# Reshaping a nanobody against an actinomycete isomerase domain protein

The target is a mycothiol-dependent maleylpyruvate isomerase metal-binding domain-containing protein from an Actinomycetes bacterium, possibly just one domain of it. The binder is a nanobody of 125 residues.

Target sequence: MEAGPRAWIAALRNSHERLAALVAQMSPAQLTNPSYASEWTTAQVLSHLGSGAELAEFSIAAALVPSGTVDREAFPAVWESWNARSPEQRAADCLTTNEARLDRLEQLSDAELAKCGWISSAPSSTRADC

Starting nanobody: QVQLQESGGGLVQAGGSLRLSCAASGRTFSIYNMGWFRQAPGKEREFVATIRGIRGRTYYTDSVKGRFTISRDNAKNTVYLQMNSLKPDDTAVYYCAANRSSDTIALFESLYDYWGQGTQVTVSS

The predicted pose of the binder on its target:
Amino acid sequence: MEAGPRAWIAALRNSHERLAALVAQMSPAQLTNPSYASEWTTAQVLSHLGSGAELAEFSIAAALVPSGTVDREAFPAVWESWNARSPEQRAADCLTTNEARLDRLEQLSDAELAKCGWISSAPSSTRADC
Amino acid sequence: QVQLQESGGGLVQAGGSLRLSCAASGRTFSIYNMGWFRQAPGKEREFVATIRGIRGRTYYTDSVKGRFTISRDNAKNTVYLQMNSLKPDDTAVYYCAANRSSDTIALFESLYDYWGQGTQVTVSS
């Protein structure tokens, strides 16, 4: 028995919903406190996760176009934009961007998912381009 | 600009149910993210629930999840909060709020542009 890309996307959806519930309970002050065992504030962790989700969209878009490539020169502008946001905006935008990534993945056809290189099973080839 | 008016508050015994309504004025209600917040005596106003305008997805604070349901009726420019299995800890003034952003998960009051005047919900033990 093997987990397909649809099962993996469902697991990401469940993790997203748990994150949203955690964020929904935080006060603005908690967003600026140091995270447990880390030098990063909670808002900085959320900004890191959200910018990562936005950058992942470049990889998905490139995988769906023949000869598509990822323009890494656009990455600093993404990071600069996230770094300029308030703690509350970082938290909200993290959830929004991750929701958009999940919506994107959930709308892909099986053929499009195959182009993205998902790990499918132990005897099959492994691809990790998305 | 949007004007919001809540209704449906009142006194209810623990275990009971109430449905709050929030009527919105404005032609673009369907794109607004709508939320409910509440403020208990002596506490800061806290997030309860939000519904996204474009995609209709909902998010809840954990203490109400499974008991409260936010919904919207764009034909009536109205958002609802169905509150079931009410507990005395749910006693608060409930506020409806709107955020004009086209598609955001707005979990903090600083992200909302428009606010209603509030409606009192009192749950007796």

The nanobody sits on a mostly helical surface. In CDR3, I105, L107 and F108 cover a patch that includes target V23, A24, P28, L31 and L95. In CDR2, R52, R55 and R57 face acidic target residues E99, D103 and E106, while Y59 lies over target A20. Framework residues F47 and D62 meet target A24 and Q25.

Every structure and binding outcome here is a computed prediction, with no experiment behind it. Numbering is sequential along each chain, without an antibody scheme. Each mutant is built from and compared with the template, the best design so far.

## Mutant 1: I105R and F108Y

I105 rests against target L95, T96 and E99, and F108 against target V23, P28, L31, E88 and A91. After I105R and F108Y, the binder is predicted to bind far more loosely.

No reliable pose emerges. Arginine may fit poorly in the partly nonpolar site of I105, but this pair cannot separate its effect from the tyrosine's.

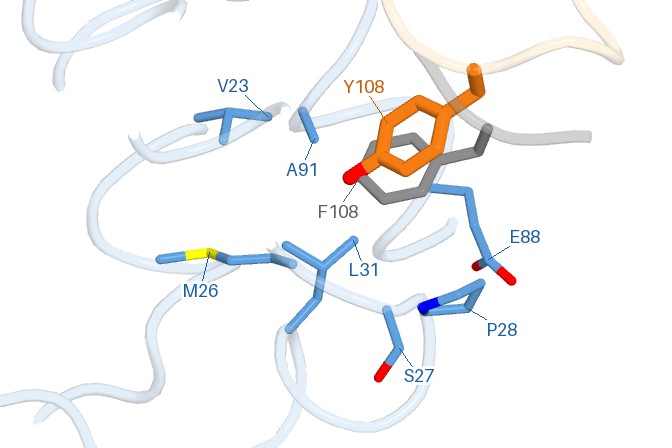
F108Y near target V23, M26, P28 and L31, with the old side chain gray, the new one orange and target residues blue. In every panel, a dashed line is a polar contact in that particular model; the text counts only contacts that most of the models share.

## Mutant 2: T104Y and S110A

In CDR3, T104 grazes target A92, D93 and T96, and S110 grazes target E88. What is modeled here is T104Y with S110A, and it appears to impair binding severely.

The nanobody cannot be placed with confidence. A tyrosine ring may be too bulky so near the target helix.

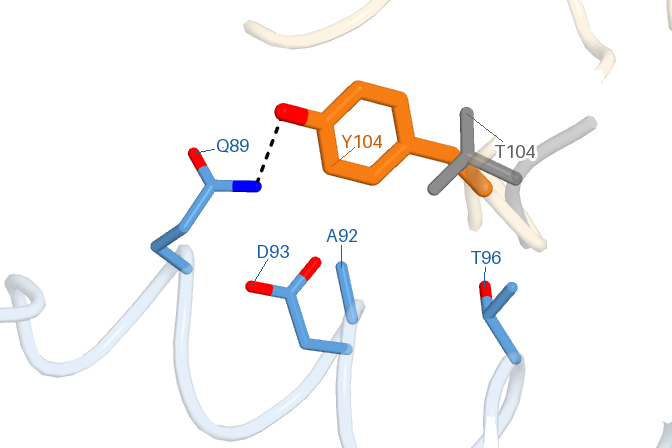
T104Y beside target Q89, A92, D93 and T96.

## Mutant 3: M34D and T104Y

M34 in CDR1 has no lasting target contact, while T104 skims target A92, D93 and T96. Relative to the template, M34D with T104Y makes a much poorer predicted binder.

The pose is again uncertain. T104Y is the common suspect, although a charge at position 34, which usually points into the nanobody core, could also disturb the fold.

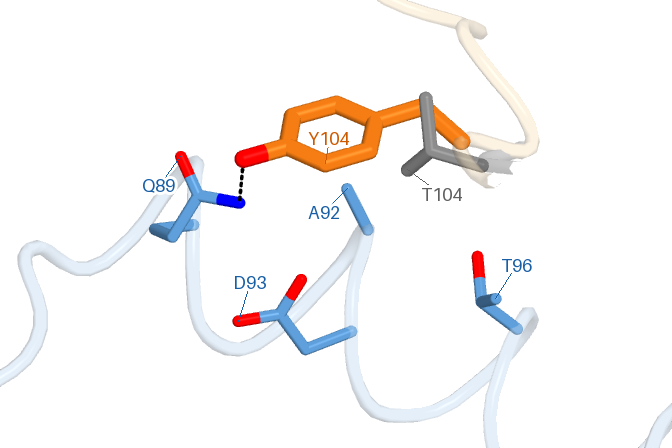
T104Y with target Q89, A92, D93 and T96 around it.

## Mutant 4: Y59L and F108Y

Y59 hydrogen-bonds to target H16 and E99 and touches A20; F108 sits among target V23, P28, L31, E88 and A91. Computational scoring places Y59L with F108Y above the template, and both replacements carry forward.

L59 gives up its predecessor's hydrogen bonds and lies against target A20 and A24, whose methyl groups suit leucine. Y108 keeps most of the ring's contacts, and its hydroxyl bonds to the backbone of target V23 and M26. Either change could supply the gain. Elsewhere, binder L107 reaches target A92, R55 stops pressing against target D103, and R57 loses its salt bridge to target E106.

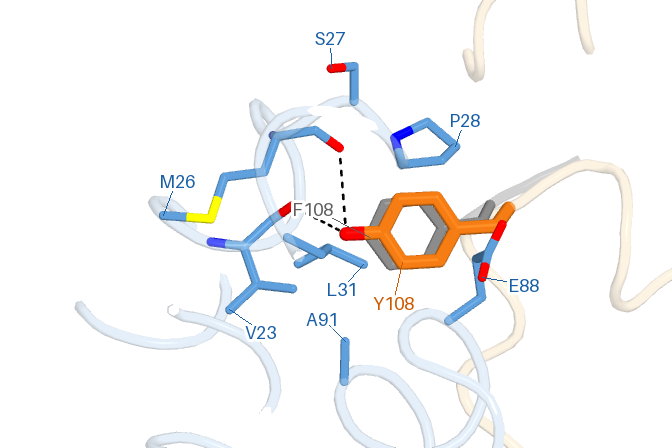
F108Y among target V23, M26, P28, L31, E88 and A91.

## Mutant 5: R55M and L111N

R55 forms a salt bridge with target D103, and L111 in CDR3 leans on target Q89. After R55M and L111N, binding is expected to be far looser.

There is no dependable pose to inspect. Methionine cannot keep the charge pair, and asparagine offers less nonpolar surface, so either may contribute.

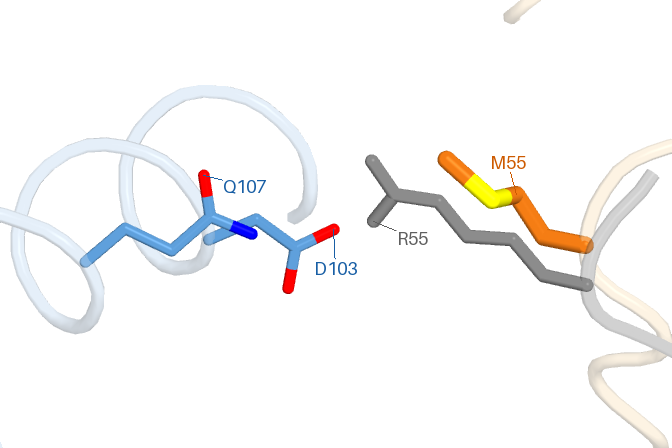
R55M, overlaid on the earlier design's pose, near target D103 and Q107.

## Mutant 6: L107I and L111E

L107 contacts target V23, A24 and A92, and L111 contacts target Q89. Modeled together, L107I and L111E appear to weaken binding greatly.

The new contacts are unresolved. Glutamate may be repelled by nearby target E88, and isoleucine's branching could alter the loop's fit.

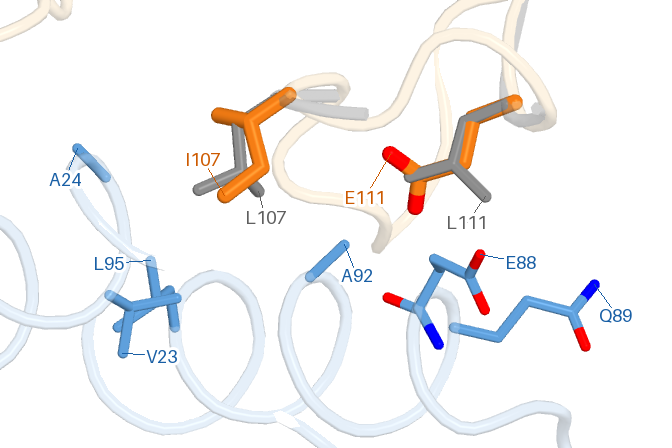
L107I and L111E, overlaid on the earlier design's pose, with target V23, A24, E88, Q89 and A92.

## Mutant 7: R55Q and Y108H

R55 pairs with target D103, while Y108 bonds to the backbone of target V23 and M26. Relative to the template, R55Q with Y108H gives a far poorer binder in the prediction.

No convincing complex results. Histidine is probably too short to reproduce tyrosine's hydrogen bonds, and glutamine lacks arginine's charge.

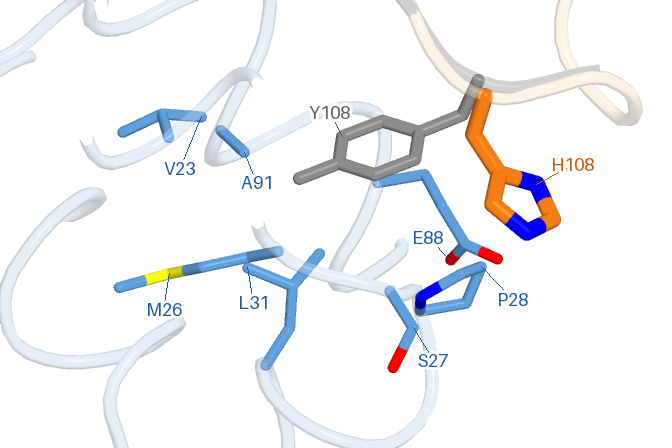
Y108H, overlaid on the earlier design's pose, near target V23, M26, P28 and L31.

## Mutant 8: L59F and S110E

L59 covers target A20 and A24, and S110 brushes target E88. Computed scoring puts L59F with S110E far below the template.

Without a trustworthy pose, the reasons are tentative: a rigid ring may fit the alanines badly, and glutamate brings like charge toward target E88.

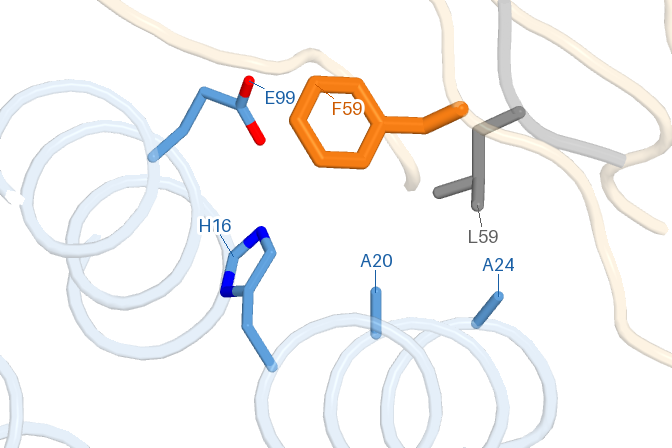
L59F beside target H16, A20, A24 and E99.

## Mutant 9: L59F and L111H

L59 lies on target A20 and A24, and L111 on target Q89. After L59F and L111H, the nanobody is predicted to bind much more weakly.

Its placement is unclear. Suspicion of phenylalanine at 59 grows, though both mutants carrying it also alter CDR3.

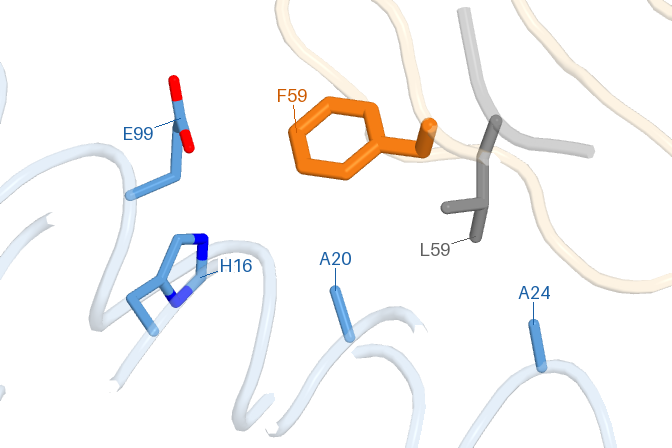
L59F with target H16, A20, A24 and E99 nearby.

## Mutant 10: R55G and L59Y

R55 bridges to target D103, and L59 touches target A20 and A24. What is modeled is R55G with the reversion L59Y, and it appears to impair binding sharply.

G55 makes no stable contact. Y59 keeps target A20 and bonds to E99 again, but leaves A24. Binder R52 loses its bridge to target E99, and L107 parts from target A92. The restored hydrogen bond apparently cannot offset these losses.

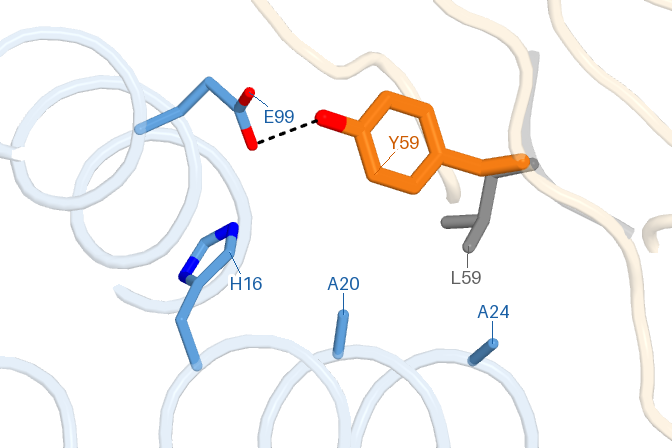
L59Y facing target H16, A20, A24 and E99.

## Mutant 11: Y32K and L59Y

Y32 in CDR1 has no regular target partner, whereas L59 meets target A20 and A24. Relative to the template, Y32K with L59Y makes a poorer predicted binder.

K32 also stays free. Y59 again trades target A24 for E99, and binder R52 and L107 lose the same contacts, although T104 gains hydrogen bonds to target D93 and T96. The repetition suggests that leucine suits position 59 better, but K32 could act indirectly.

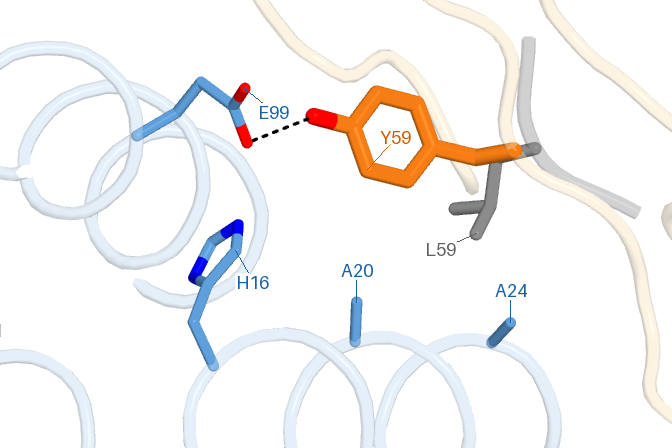
L59Y alongside target H16, A20, A24 and E99.

## Mutant 12: T104G and Y108W

T104 lightly meets target A92, D93 and T96; Y108 nestles by target P28 and L31, bonding to the neighboring backbone. Scoring of the modeled T104G and Y108W pair places it far below the template.

No pose is well supported. Tryptophan lacks the hydroxyl and may overfill the site, while glycine could loosen CDR3.

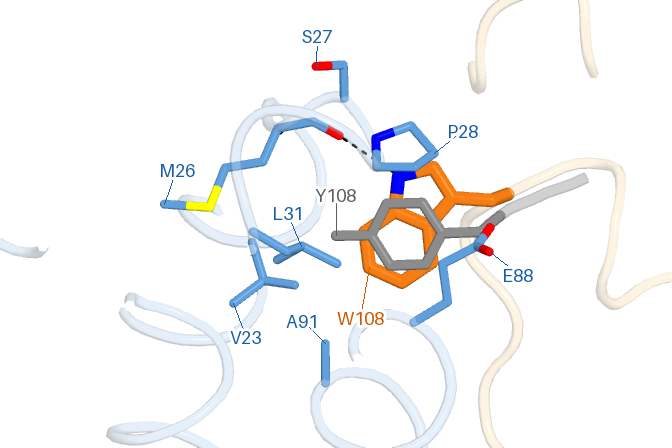
Y108W among target V23, M26, P28, L31, E88 and A91.

## Mutant 13: T104N and Y108M

T104 borders target A92, D93 and T96, and Y108 holds the backbone of target V23 and M26. After T104N and Y108M, far looser binding is predicted.

The geometry remains uncertain. Methionine offers neither ring nor hydroxyl, a plausible cost, though asparagine may share responsibility.

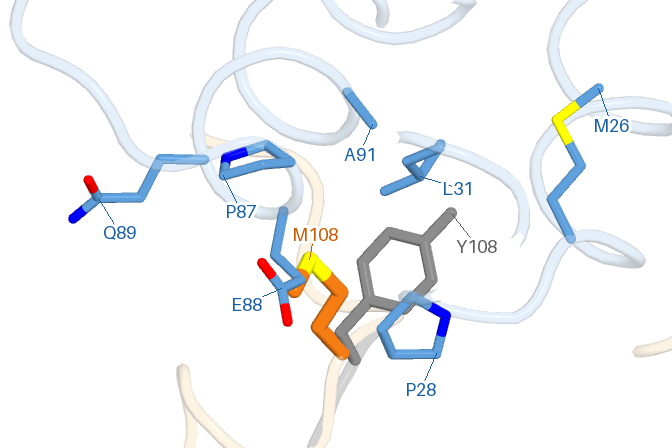
Y108M, overlaid on the earlier design's pose, near target M26, P28, L31 and E88.

## Mutant 14: R52H and S110N

R52 forms a salt bridge with target E99, and S110 just reaches target E88. The model of R52H with S110N indicates greatly impaired binding.

It yields no credible arrangement. Histidine, shorter and mostly neutral, probably cannot keep the bridge, but either replacement might also disturb loop shape.

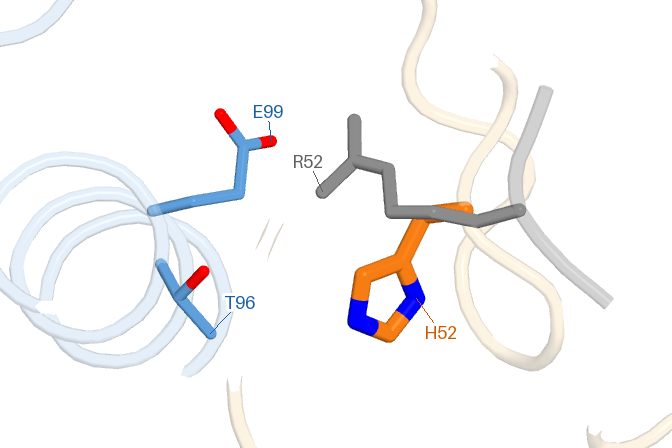
R52H near target T96 and E99.

## Mutant 15: N33S and L107V

N33 in CDR1 makes no persistent target contact, while L107 touches target V23, A24 and A92. Relative to the template, N33S with L107V makes a better predicted binder, which becomes the new template.

S33 stays out of contact, and V107 only grazes target V23. Binder T104 now rests on target A92 and bonds to its backbone. R57 gains a salt bridge to target E17 and loses that to D103, while R52 releases target E99. The smaller valine may let CDR3 settle differently, but an indirect effect of serine is also possible.

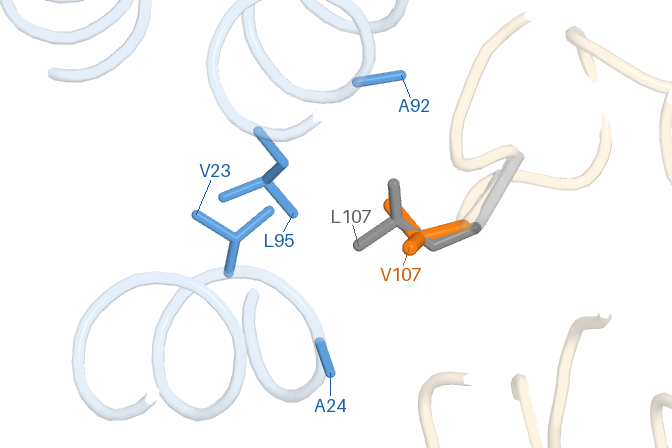
L107V beside target V23, A24, A92 and L95.

## Mutant 16: I105T and L111F

I105 lies against target L95 and T96, with a backbone hydrogen bond to the latter; L111 touches target E88 and Q89. What is modeled is I105T with L111F, and it appears to damage binding severely.

No firm pose is found. Threonine would shrink the nonpolar contact with target L95, and phenylalanine may crowd its neighbors.

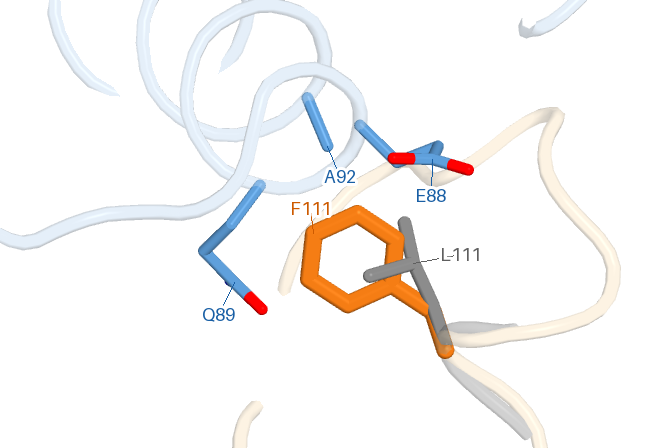
L111F, overlaid on the earlier design's pose, with target E88, Q89 and A92.

## Mutant 17: Y32K and R55F

In this template, neither Y32 nor R55 consistently touches the target. Computational scoring places Y32K with R55F far below it.

K32 remains free, and F55 brushes target Q107. Binder R57 switches from target E17 and E99 to D103 and E106, R52 regains target E99, and T104 loses its bond to the target A92 backbone. This suggests a shift to a less favorable seating.

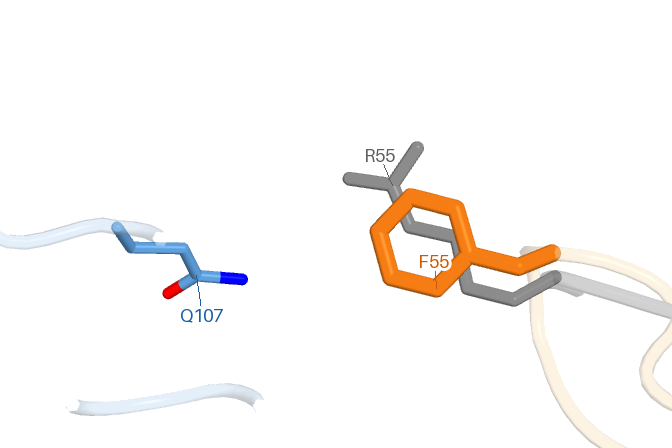
R55F near target Q107, with the old binder overlaid on the new pose.

## Mutant 18: R55F and R100E

Neither R55 nor R100, in CDR3, has a stable target partner. After R55F and R100E, the nanobody is expected to bind more loosely.

Neither new residue engages the target, yet binder Y108 loses its packing against target V23 and A91. Direct contacts do not explain the result; altered charge or loop shape might.

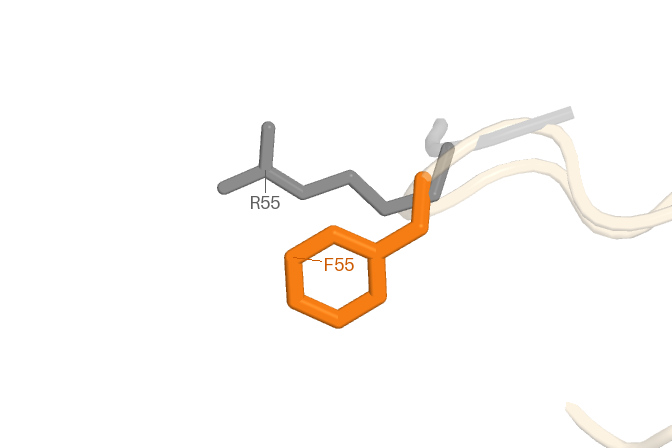
R55F, with no target residue close enough to draw.

## The best design

Mutant 15 is the best overall, carrying N33S, Y59L, L107V and F108Y. It is predicted to bind far better than the starting nanobody, with moderate confidence in the modeled interface.

Final nanobody: QVQLQESGGGLVQAGGSLRLSCAASGRTFSIYSMGWFRQAPGKEREFVATIRGIRGRTLYTDSVKGRFTISRDNAKNTVYLQMNSLKPDDTAVYYCAANRSSDTIAVYESLYDYWGQGTQVTVSS

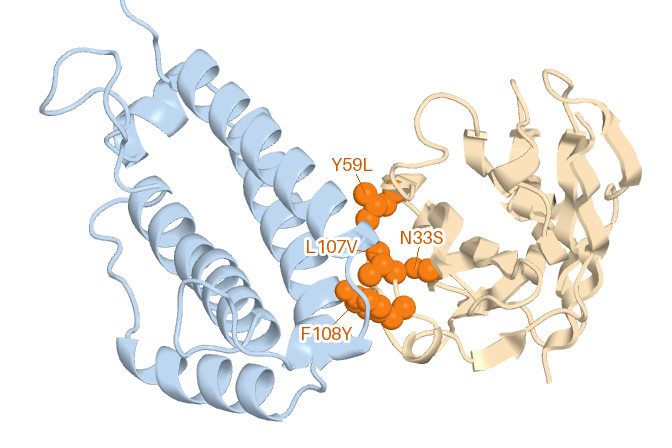
The final complex, with the target pale blue, the binder pale orange and side chains that differ from the start as orange spheres.

## What this target wants

The predictions favor tyrosine at binder position 108, its ring against target P28, L31 and A91 and its hydroxyl reaching the backbone of V23 and M26. Around it they favor aliphatic side chains: L59 over target A20 and A24, I105 against target L95 and T96, L111 beside target E88 and Q89, and a compact V107.

Polar contacts complete the modeled interface. The small T104 hydrogen-bonds to target A92, D93 and T96, R57 bridges target E17 and E99, and framework T61 and D62 hold target Q25.

The predictions disfavor designs with histidine, tryptophan or methionine at 108, aromatic rings at 59, polar or charged residues at 105, or replacements at 52, 55, 104, 110 and 111. Because every replacement comes paired with another, these preferences are inferences. Even residues without steady target contact deserve care, since changing them can shift the predicted contacts elsewhere.